The target is a DUF6922 domain-containing protein from Bacteria; DUF is the label for a domain of unknown function. The sequence used here may be one domain of a longer protein.

Target sequence: MTATLLPESLKKYFWDCDFDHLSMNNYAFFICERILNYGDMPSLQWLFSQVDKTFLIEVIDNSKNLNDKTRNYWNLILYEP

The binder is a nanobody, a single antibody domain that reaches its target mainly through three loops, CDR1, CDR2 and CDR3. Numbering runs sequentially along each chain.

Starting binder sequence: QVQLQESGGGLVQAGGSLRLSCAASGSGGRFLWMGWYRQAPGKEREFVAAIFGLGITEYADSVKGRFTISRDNAKNTVYLQMNSLKPEDTAVYYCAVQLLGDLGYNYWGQGTQVTVSS

A model of the two together, with the target as the first chain:
Amino acid sequence: MTATLLPESLKKYFWDCDFDHLSMNNYAFFICERILNYGDMPSLQWLFSQVDKTFLIEVIDNSKNLNDKTRNYWNLILYEP
Amino acid sequence: QVQLQESGGGLVQAGGSLRLSCAASGSGGRFLWMGWYRQAPGKEREFVAAIFGLGITEYADSVKGRFTISRDNAKNTVYLQMNSLKPEDTAVYYCAVQLLGDLGYNYWGQGTQVTVSS
């Protein structure tokens, strides 16, 4: 994998911080939370290509920043046996 | 390696319908999602529709109410029923999938041309 700089298309989801300082090396949990909460399908597809299932489950289970709708939605999608 | 075979594209008059198919082979793993993107000349590739393993669907706003995505799990095939087609729907449509057990990979088909004439 190449460097984990964020695609410019994600900038709209990071309205409250310095987008140019974000990377998957430093802020993976935060980036994951934000895209799970607000991302469109292309943004989610990108996220799913950057992280493994274990990391996604960790974020979904432990994040204090996911809204209840988002947590329930992704638990349903990822829980499938 | 997952292999994707699209079919069903073609030329259709505005208001008409087409059904795209994408058959997936070469994997014993379960899909997180299967779906469709499209790319019109001079534009970036854009999301159209996706279906997740439990049958949950997502659609781009521009196609909601006109397009329906569905899946035949026995054949590992995803379908896109496109109704009320508009000239703006003209594009190369790409099938795309992602495996649930290995999120590191995105698989893309070769694309099928859909042309909607007015």

The site on the target is mostly helical. M41, P42, L44, Q45, F48, S49, Q50, K53 and L56 line one stretch, and Y73, W74, L76, I77 and L78 line another. V51, D52, E80 and P81 add loop surface. This makes a largely greasy patch, with polar spots at Q45, S49 and Q50 and charges at D52, K53 and E80.

No experiments inform what follows: the structures and the binding effects are all computational predictions.

In the starting model, CDR1 of the binder places R30 against the target's E80 in a salt bridge, L32 on F48, and W33 on M41 and Q45. From CDR2, F52, L54 and I56 cover M41, Y73, L76 and I77, while E58 hydrogen-bonds to Y73. From CDR3, Q98 meets F48, L100 meets L78, L103 sits over D52, K53 and L56, and N106 touches Q45. Framework residues Y37, F47 and W108 complete the contact around M41, P42 and Q45.

Each variant below is built on the best design so far, called the current lead.

**Variant 1: I56N and N106Q**

With I56N and N106Q together, predicted affinity shows a plain gain, and this variant becomes the current lead. In CDR2, I56 rests on the target's Y73 and I77; N56 gives up I77 but hydrogen-bonds to Y73, while E58 loses its own bond to that tyrosine. In CDR3, N106 only touches Q45, whereas Q106 hydrogen-bonds to both the side chain and the backbone of Q45. A likely reason is that the longer amide suits a polar partner, but the two edits come together and neither can be credited alone.

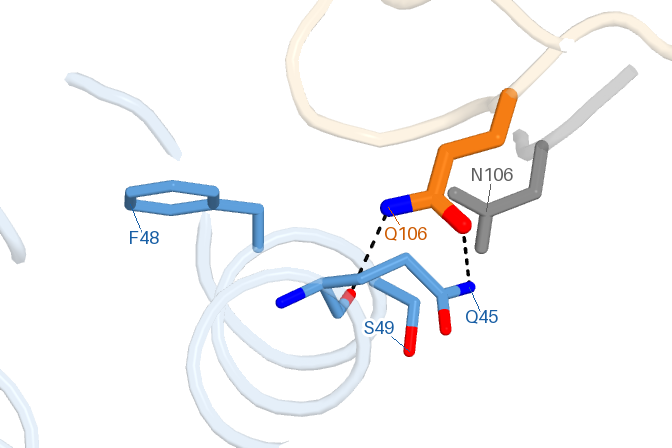
N106Q in CDR3, with target residues Q45, F48 and S49; the old side chain is gray, the new one orange and the target's residues blue. Each close-up shows one of several predicted models, with close polar atoms joined by dashes; the discussion ignores those that don't recur across predictions.

**Variant 2: R30T and L103K**

The variant carrying R30T and L103K is predicted to bind the target far less tightly than the current lead, so neither edit is kept. In the lead, R30 in CDR1 lies against the target's P81, and L103 in CDR3 covers D52 and K53. The model places neither T30 nor K103 reliably, so their new contacts cannot be read. One plausible problem is that K103 brings a positive charge close to the target's K53. The pair does not show how much each edit matters.

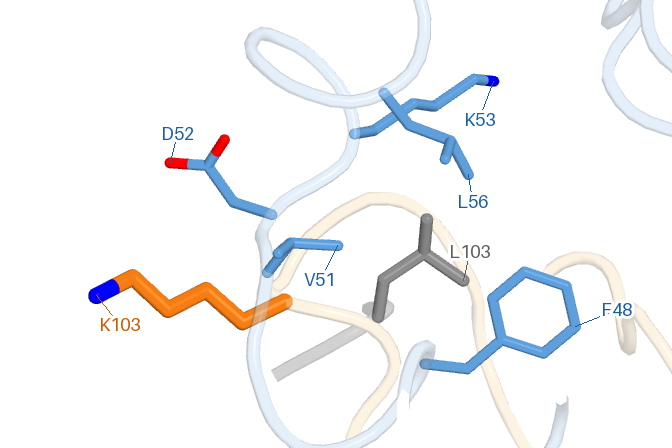
L103K in CDR3, laid onto the earlier design's pose, with target residues F48, V51, D52, K53 and L56.

**Variant 3: L32Q**

The binder with L32Q should bind the target far less avidly than the current lead, and the edit is dropped. L32 sits in CDR1 and rests on the target's F48, a greasy side chain meeting an aromatic ring. Q32 has no reliable placement in the model. Glutamine is similar in size to leucine but polar, so the likely loss is a hydrophobic contact that an amide replaces poorly.

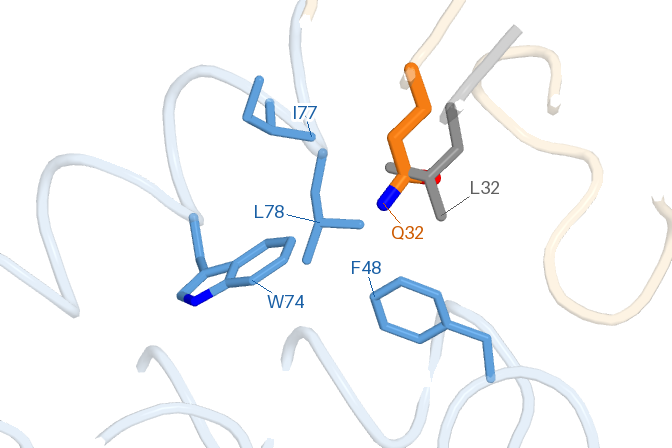
L32Q in CDR1, with target residues F48, W74, I77 and L78.

**Variant 4: L32F and W33V**

Against the target, the form with L32F and W33V is predicted to perform far worse than the current lead, which stays unchanged. Both residues are in CDR1: L32 touches the target's F48, and W33 spans M41 and Q45. Neither F32 nor V33 is placed reliably. Valine is much smaller than tryptophan and has no ring, so it probably leaves part of that surface uncovered. Whether F32 also does harm cannot be separated here.

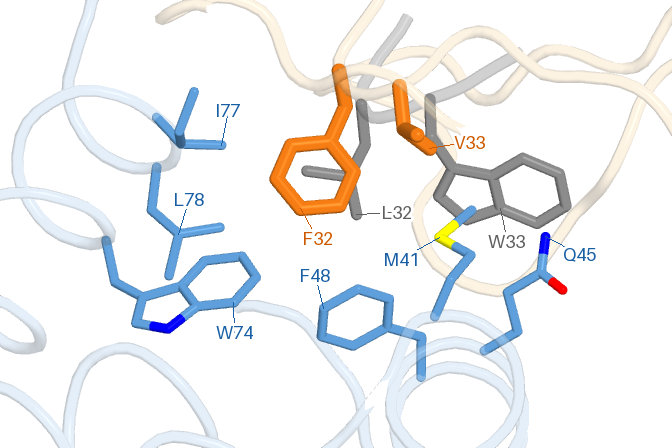
L32F and W33V in CDR1, with target residues M41, Q45, F48, W74, I77 and L78.

**Variant 5: L100E**

Here is the call for L100E: predicted binding is down, plainly though not drastically, and the lead keeps its leucine. L100 in CDR3 lies against the target's L78 and E80. The model gives no dependable position for E100. The edit swaps a greasy side chain for a negative one near a greasy residue and an acid, so poor burial and repulsion from E80 are both reasonable suspects.

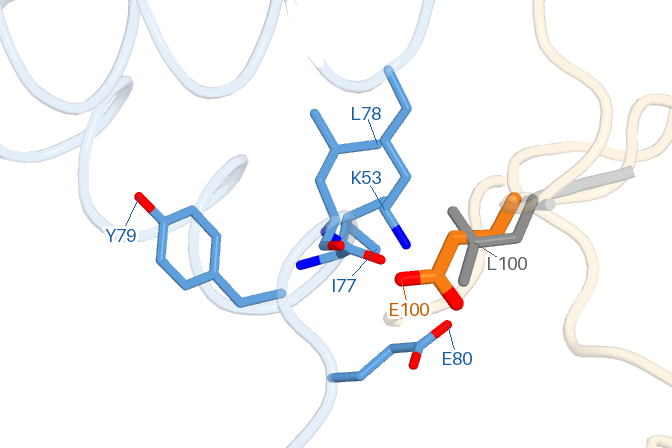
L100E in CDR3, with target residues K53, I77, L78, Y79 and E80.

**Variant 6: G104P**

What G104P does to binding, by prediction, is strengthen it, and the edit is carried forward in a new current lead. G104 in CDR3 has no steady contact with the target, while P104 reaches S49 and D52. Elsewhere, W33 gains F48, F52 trades I77 for L44, L54 gains Y73, and L100 lets go of E80. Proline offers a side chain where glycine has none, and that added surface probably helps.

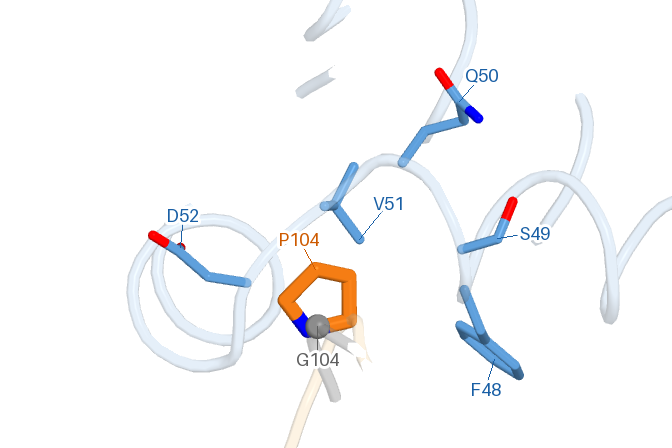
G104P in CDR3, with target residues F48, S49, Q50, V51 and D52.

**Variant 7: W33F and F52R**

With W33F and F52R together, predicted affinity shows another plain gain, and both edits enter the current lead. In CDR1, F33 keeps all three of W33's target contacts: M41, Q45 and F48. In CDR2, F52 touches M41 and L44, while R52 touches M41 and Y73. Around them, R30 gains a hydrogen bond to the backbone of L76 and a contact with I77, and the backbone of G53 bonds to Y73. N56 loses its contacts with Y73, and Q98 loses a bond to the backbone of F48. Phenylalanine seems to supply enough aromatic surface in place of tryptophan, but the gain belongs to the pair.

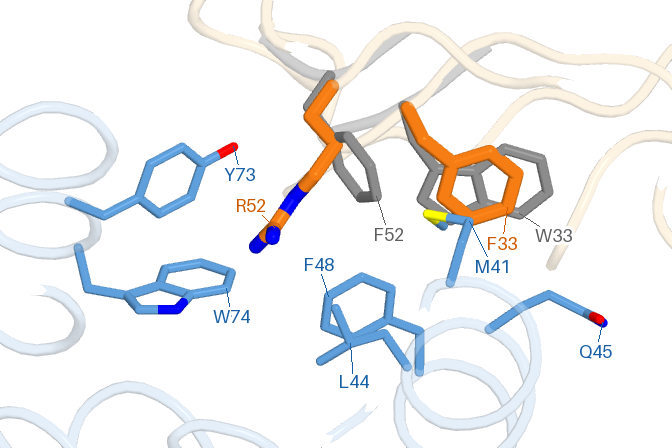
W33F in CDR1 and F52R in CDR2, with target residues M41, L44, Q45, F48, Y73 and W74.

**Variant 8: Q98I**

The Q98I variant is predicted to bind the target far less tightly than the current lead, so Q98 stays. This CDR3 residue lies against the target's F48. A greasy isoleucine might look like a natural partner for that ring, yet the model cannot place I98 reliably. The likely lesson is that the polar end of glutamine matters here, although the contacts alone do not prove it.

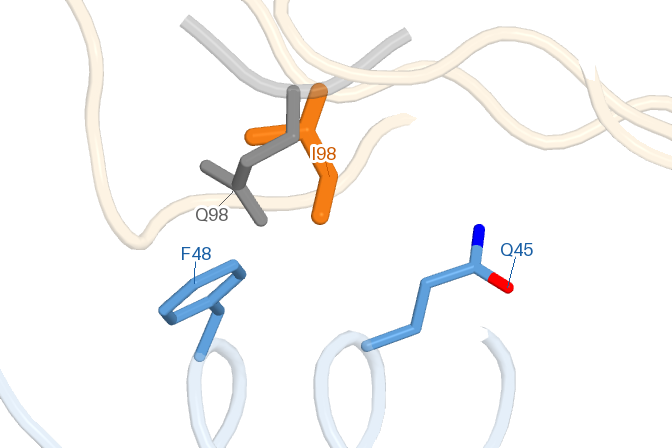
Q98I in CDR3, with target residues Q45 and F48.

**Variant 9: G101D**

The binder with G101D should bind the target about as avidly as the current lead, and the edit is not carried forward. G101 in CDR3 has only a slight contact with the target's K53, while D101 forms a salt bridge with it. Opposite charges attract, but both must give up water to pair, which may cancel the benefit. A new contact in a model is not automatically a predicted gain.

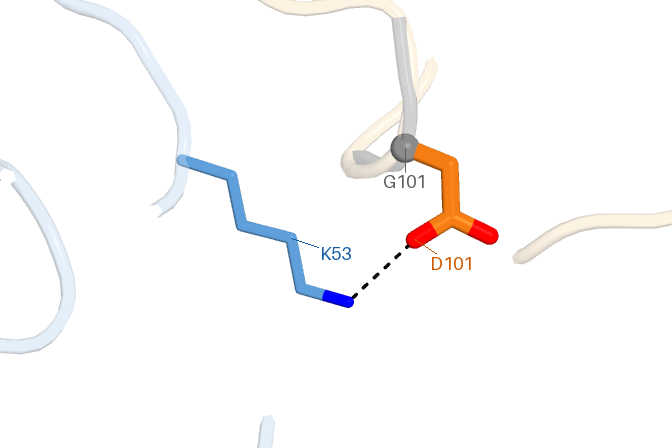
G101D in CDR3, with target residue K53.

**Variant 10: E58W**

Against the target, the E58W form is predicted to perform far worse than the current lead, and E58 remains. By this stage E58, at the far end of CDR2, touches the target's M41 and hydrogen-bonds to its backbone. W58 has no reliable position. Tryptophan is much bulkier than glutamate and lacks its charge, so it probably fits poorly in the space that E58 occupies.

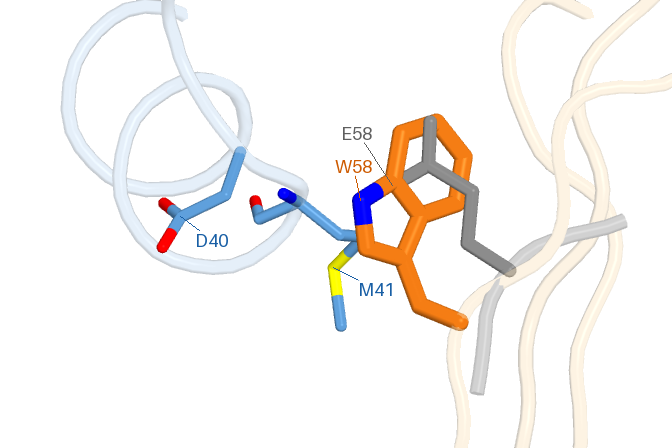
E58W in CDR2, with target residues D40 and M41.

**Variant 11: E58D**

Here is the call for E58D: predicted binding is up, plainly, and this variant becomes the current lead. D58 still touches the target's M41 but loses the hydrogen bond to its backbone, and R52 nearby loosens its hold on Y73. On contacts alone this looks like a step back, so they do not explain the gain. Aspartate keeps the acid on a shorter side chain, which may simply fit more easily.

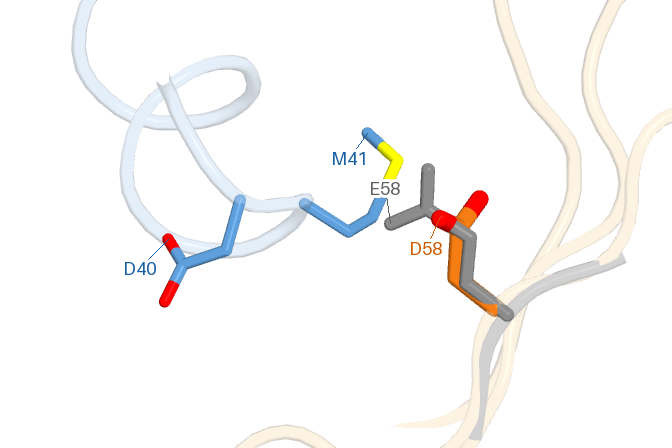
E58D in CDR2, with target residues D40 and M41.

**Variant 12: R52L**

What R52L does to predicted binding is weaken it severely, so the arginine stays. In the lead, R52 in CDR2 makes only light contact with the target's M41, L44 and Y73. L52 settles more firmly on M41 and Y73, and R30 gains E80. Against that, L103 loses K53, P104 loses D52, and Q106 loses its bond to the backbone of Q45. These shifts do not clearly account for so large a drop. The loss of arginine's positive charge is one possible reason.

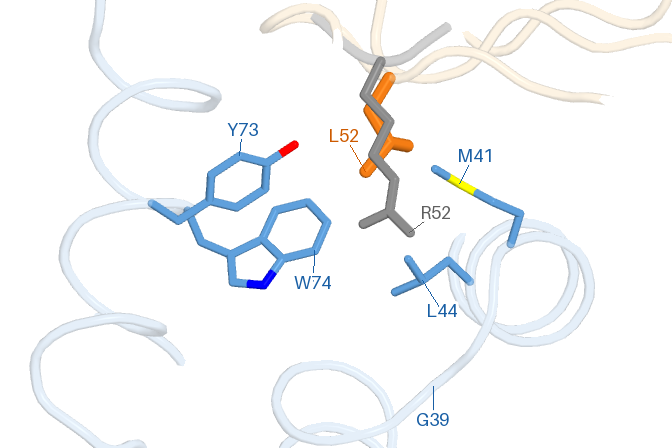
R52L in CDR2, with target residues G39, M41, L44, Y73 and W74.

**Variant 13: Q106H**

With Q106H, predicted affinity shows a large loss, and the current lead is unchanged. Q106 in CDR3 hydrogen-bonds to the side chain and backbone of the target's Q45, and also touches S49. H106 keeps only the S49 contact, and L103 lets go of K53. Histidine is polar too, but its ring has a different shape from a flexible amide and probably cannot replace the paired bonds to Q45.

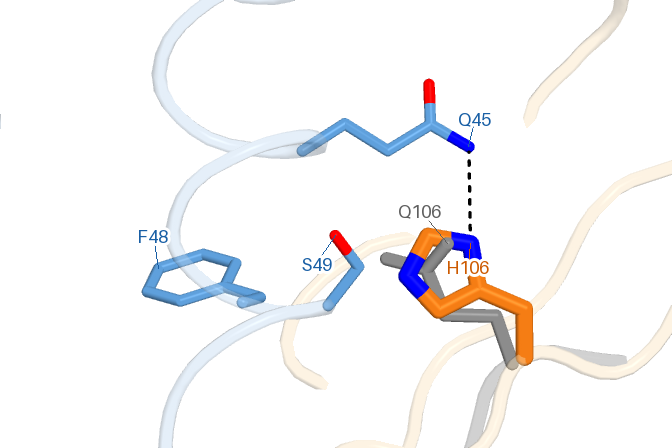
Q106H in CDR3, with target residues Q45, F48 and S49.

**Variant 14: L100P**

The L100P variant is predicted to bind the target far less tightly than the current lead, and it is set aside. L100 in CDR3 rests on the target's K53 and L78; P100 makes only faint contact with K53, I77 and L78. L32 moves from W74 toward I77 and L78, R30 loses a bond to the backbone of I77, and L54 loses L76. Proline is nonpolar but more compact than leucine, so it probably fills this spot less well.

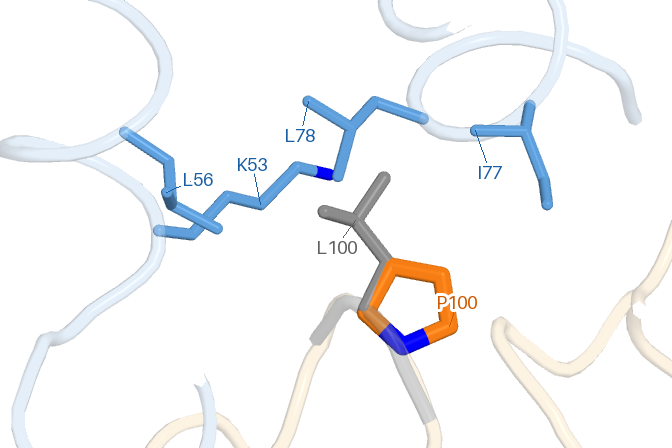
L100P in CDR3, with target residues K53, L56, I77 and L78.

**Variant 15: R52L and L54R**

The binder with R52L and L54R should bind the target far less avidly than the current lead, so neither edit is kept. Both lie in CDR2. L52 covers the target's M41 and Y73, as it does alone. L54 touches Y73, L76 and I77, whereas R54 drops Y73 and adds a salt bridge with E80. That new charge pair does not rescue the prediction. Since R52L is already far worse by itself, the share owed to L54R stays unknown.

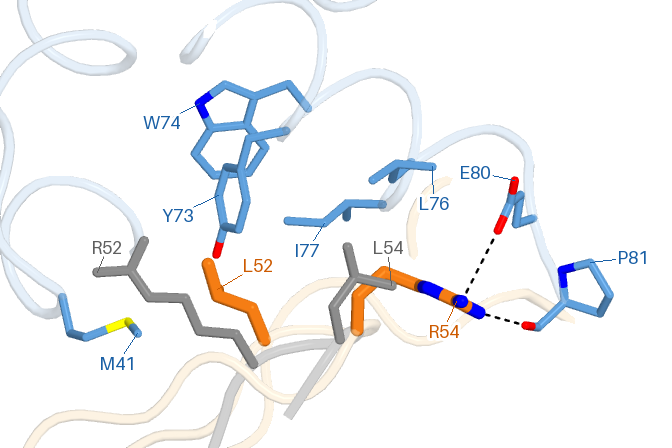
L54R and R52L in CDR2, with target residues M41, Y73, W74, L76, I77, E80 and P81.

**Variant 16: L32I and R52L**

Against the target, the form with L32I and R52L is predicted to perform far worse than the current lead, which stands. In CDR1, I32 keeps L32's contacts with F48 and W74 and adds I77. In CDR2, L52 reaches M41, Y73 and W74. Even so, R30 loses its bond to the backbone of L76, and L103 loses K53. R52L alone gives a similarly large drop, so this variant says little about isoleucine at 32.

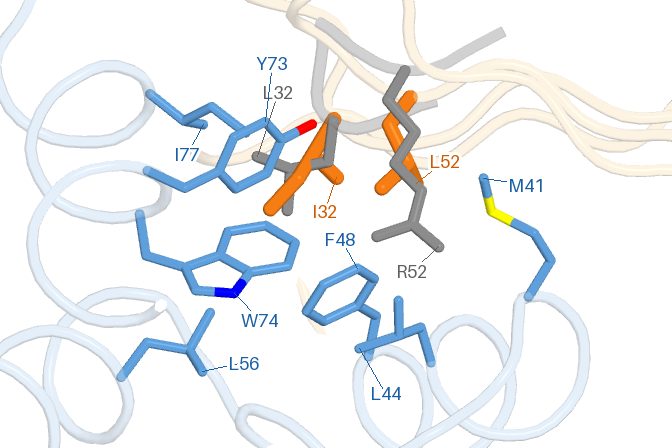
L32I in CDR1 and R52L in CDR2, with target residues M41, L44, F48, L56, Y73, W74 and I77.

**Variant 17: F33L**

Here is the call for F33L: predicted binding is sharply down, and F33 stays in the lead. F33 in CDR1 spans the target's M41, Q45 and F48, while L33 holds only Q45. Q106 also loses its bond to the side chain of Q45, and L103 loses K53. Leucine is greasy but has no aromatic ring, so it probably covers too little of this surface.

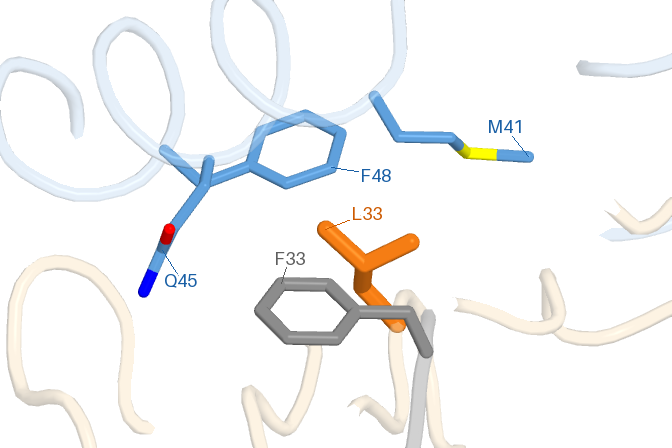
F33L in CDR1, with target residues M41, Q45 and F48.

**Variant 18: L100Q**

What L100Q does to predicted binding is weaken it severely, and the leucine is retained. Q100 keeps L78 and gains hydrogen bonds to the target's K53 and to the backbone of E80. Meanwhile R30 loses its bonds to the backbones of L76 and I77, and L32 swaps W74 for I77. The new polar bonds probably do not repay the loss of a greasy side chain and the disturbance in CDR1.

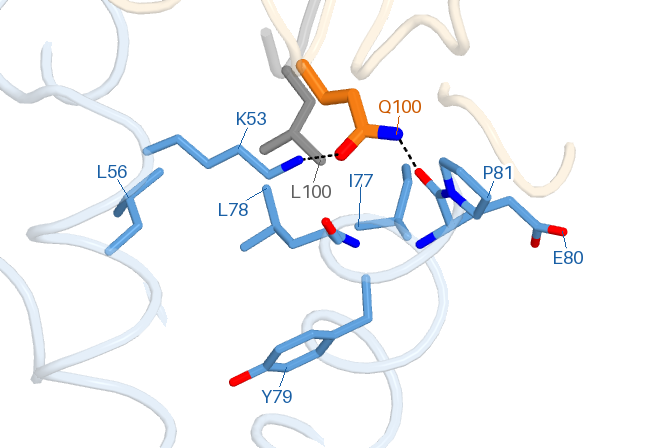
L100Q in CDR3, with target residues K53, L56, I77, L78, Y79, E80 and P81.

**Variant 19: G53Y**

With G53Y, predicted affinity shows a large loss, and the edit is not carried forward. In the lead, the backbone of G53 in CDR2 hydrogen-bonds to the target's Y73. Y53 loses that bond and touches I77 instead, while R30 loses I77 and L103 loses K53. Tyrosine is far larger than glycine, so it probably crowds a place where the loop needs to come close.

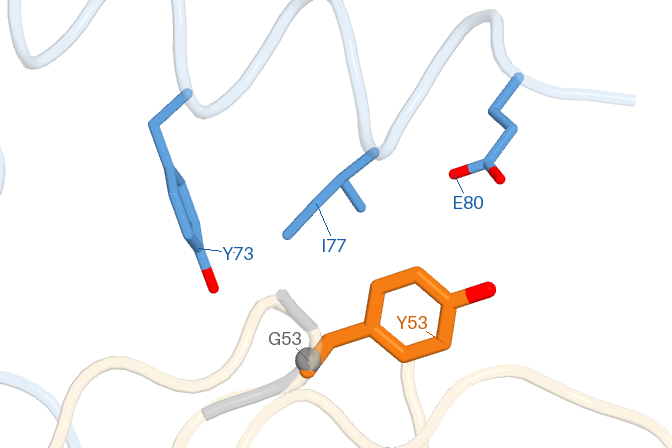
G53Y in CDR2, with target residues Y73, I77 and E80.

**The design that comes out ahead**

The best design overall is the E58D variant, which also carries I56N, N106Q, G104P, W33F and F52R. It is predicted to bind far better than the starting binder.

Final binder sequence: QVQLQESGGGLVQAGGSLRLSCAASGSGGRFLFMGWYRQAPGKEREFVAAIRGLGNTDYADSVKGRFTISRDNAKNTVYLQMNSLKPEDTAVYYCAVQLLGDLPYQYWGQGTQVTVSS

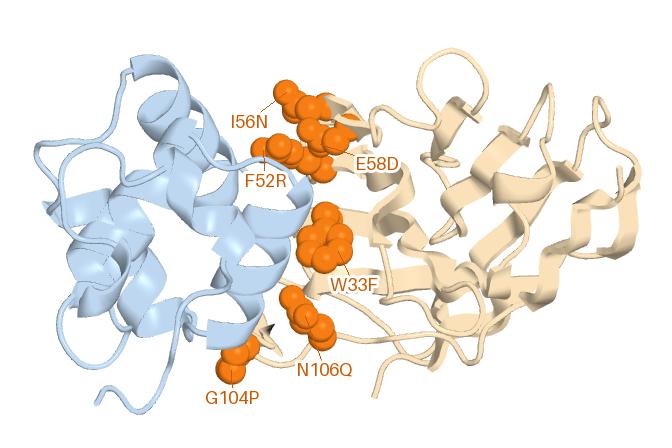
The whole final complex, with the target in pale blue, the binder in pale orange, and the side chains that differ from the start as orange spheres.

**What this target wants from a binder**

The predictions favor a greasy core with a few well-placed polar contacts. At 32, leucine faces the target's F48 and W74, and glutamine is heavily disfavored; phenylalanine and isoleucine were tried only alongside other edits. At 33, an aromatic side chain suits M41, Q45 and F48: phenylalanine serves well in the lead, and leucine does not. At 100, leucine against K53 and L78 is favored over glutamate, proline and glutamine, even when glutamine adds hydrogen bonds.

Polar positions are just as particular. Glutamine at 106 pairs with Q45, and histidine is a poor substitute. Glutamine at 98, beside F48, is favored over isoleucine. At 58, a short acid near M41 is favored over a longer one, and tryptophan is strongly disfavored. Arginine at 52 is favored over leucine, although its light contacts do not explain why.

Loop shape matters too. Glycine at 53 lets the backbone reach Y73, and a tyrosine there is costly in the predictions. Proline at 104 adds useful contact with S49 and D52. R30 and L103 make many contacts in the final model, but they were changed only together, so their separate worth is open. The benefit of asparagine at 56 is likewise untested on its own.

What to avoid, then, is polar or undersized replacements in the greasy core, bulk at 53 and 58, and trust in a new salt bridge for its own sake: the one to K53 from position 101 brought no predicted gain.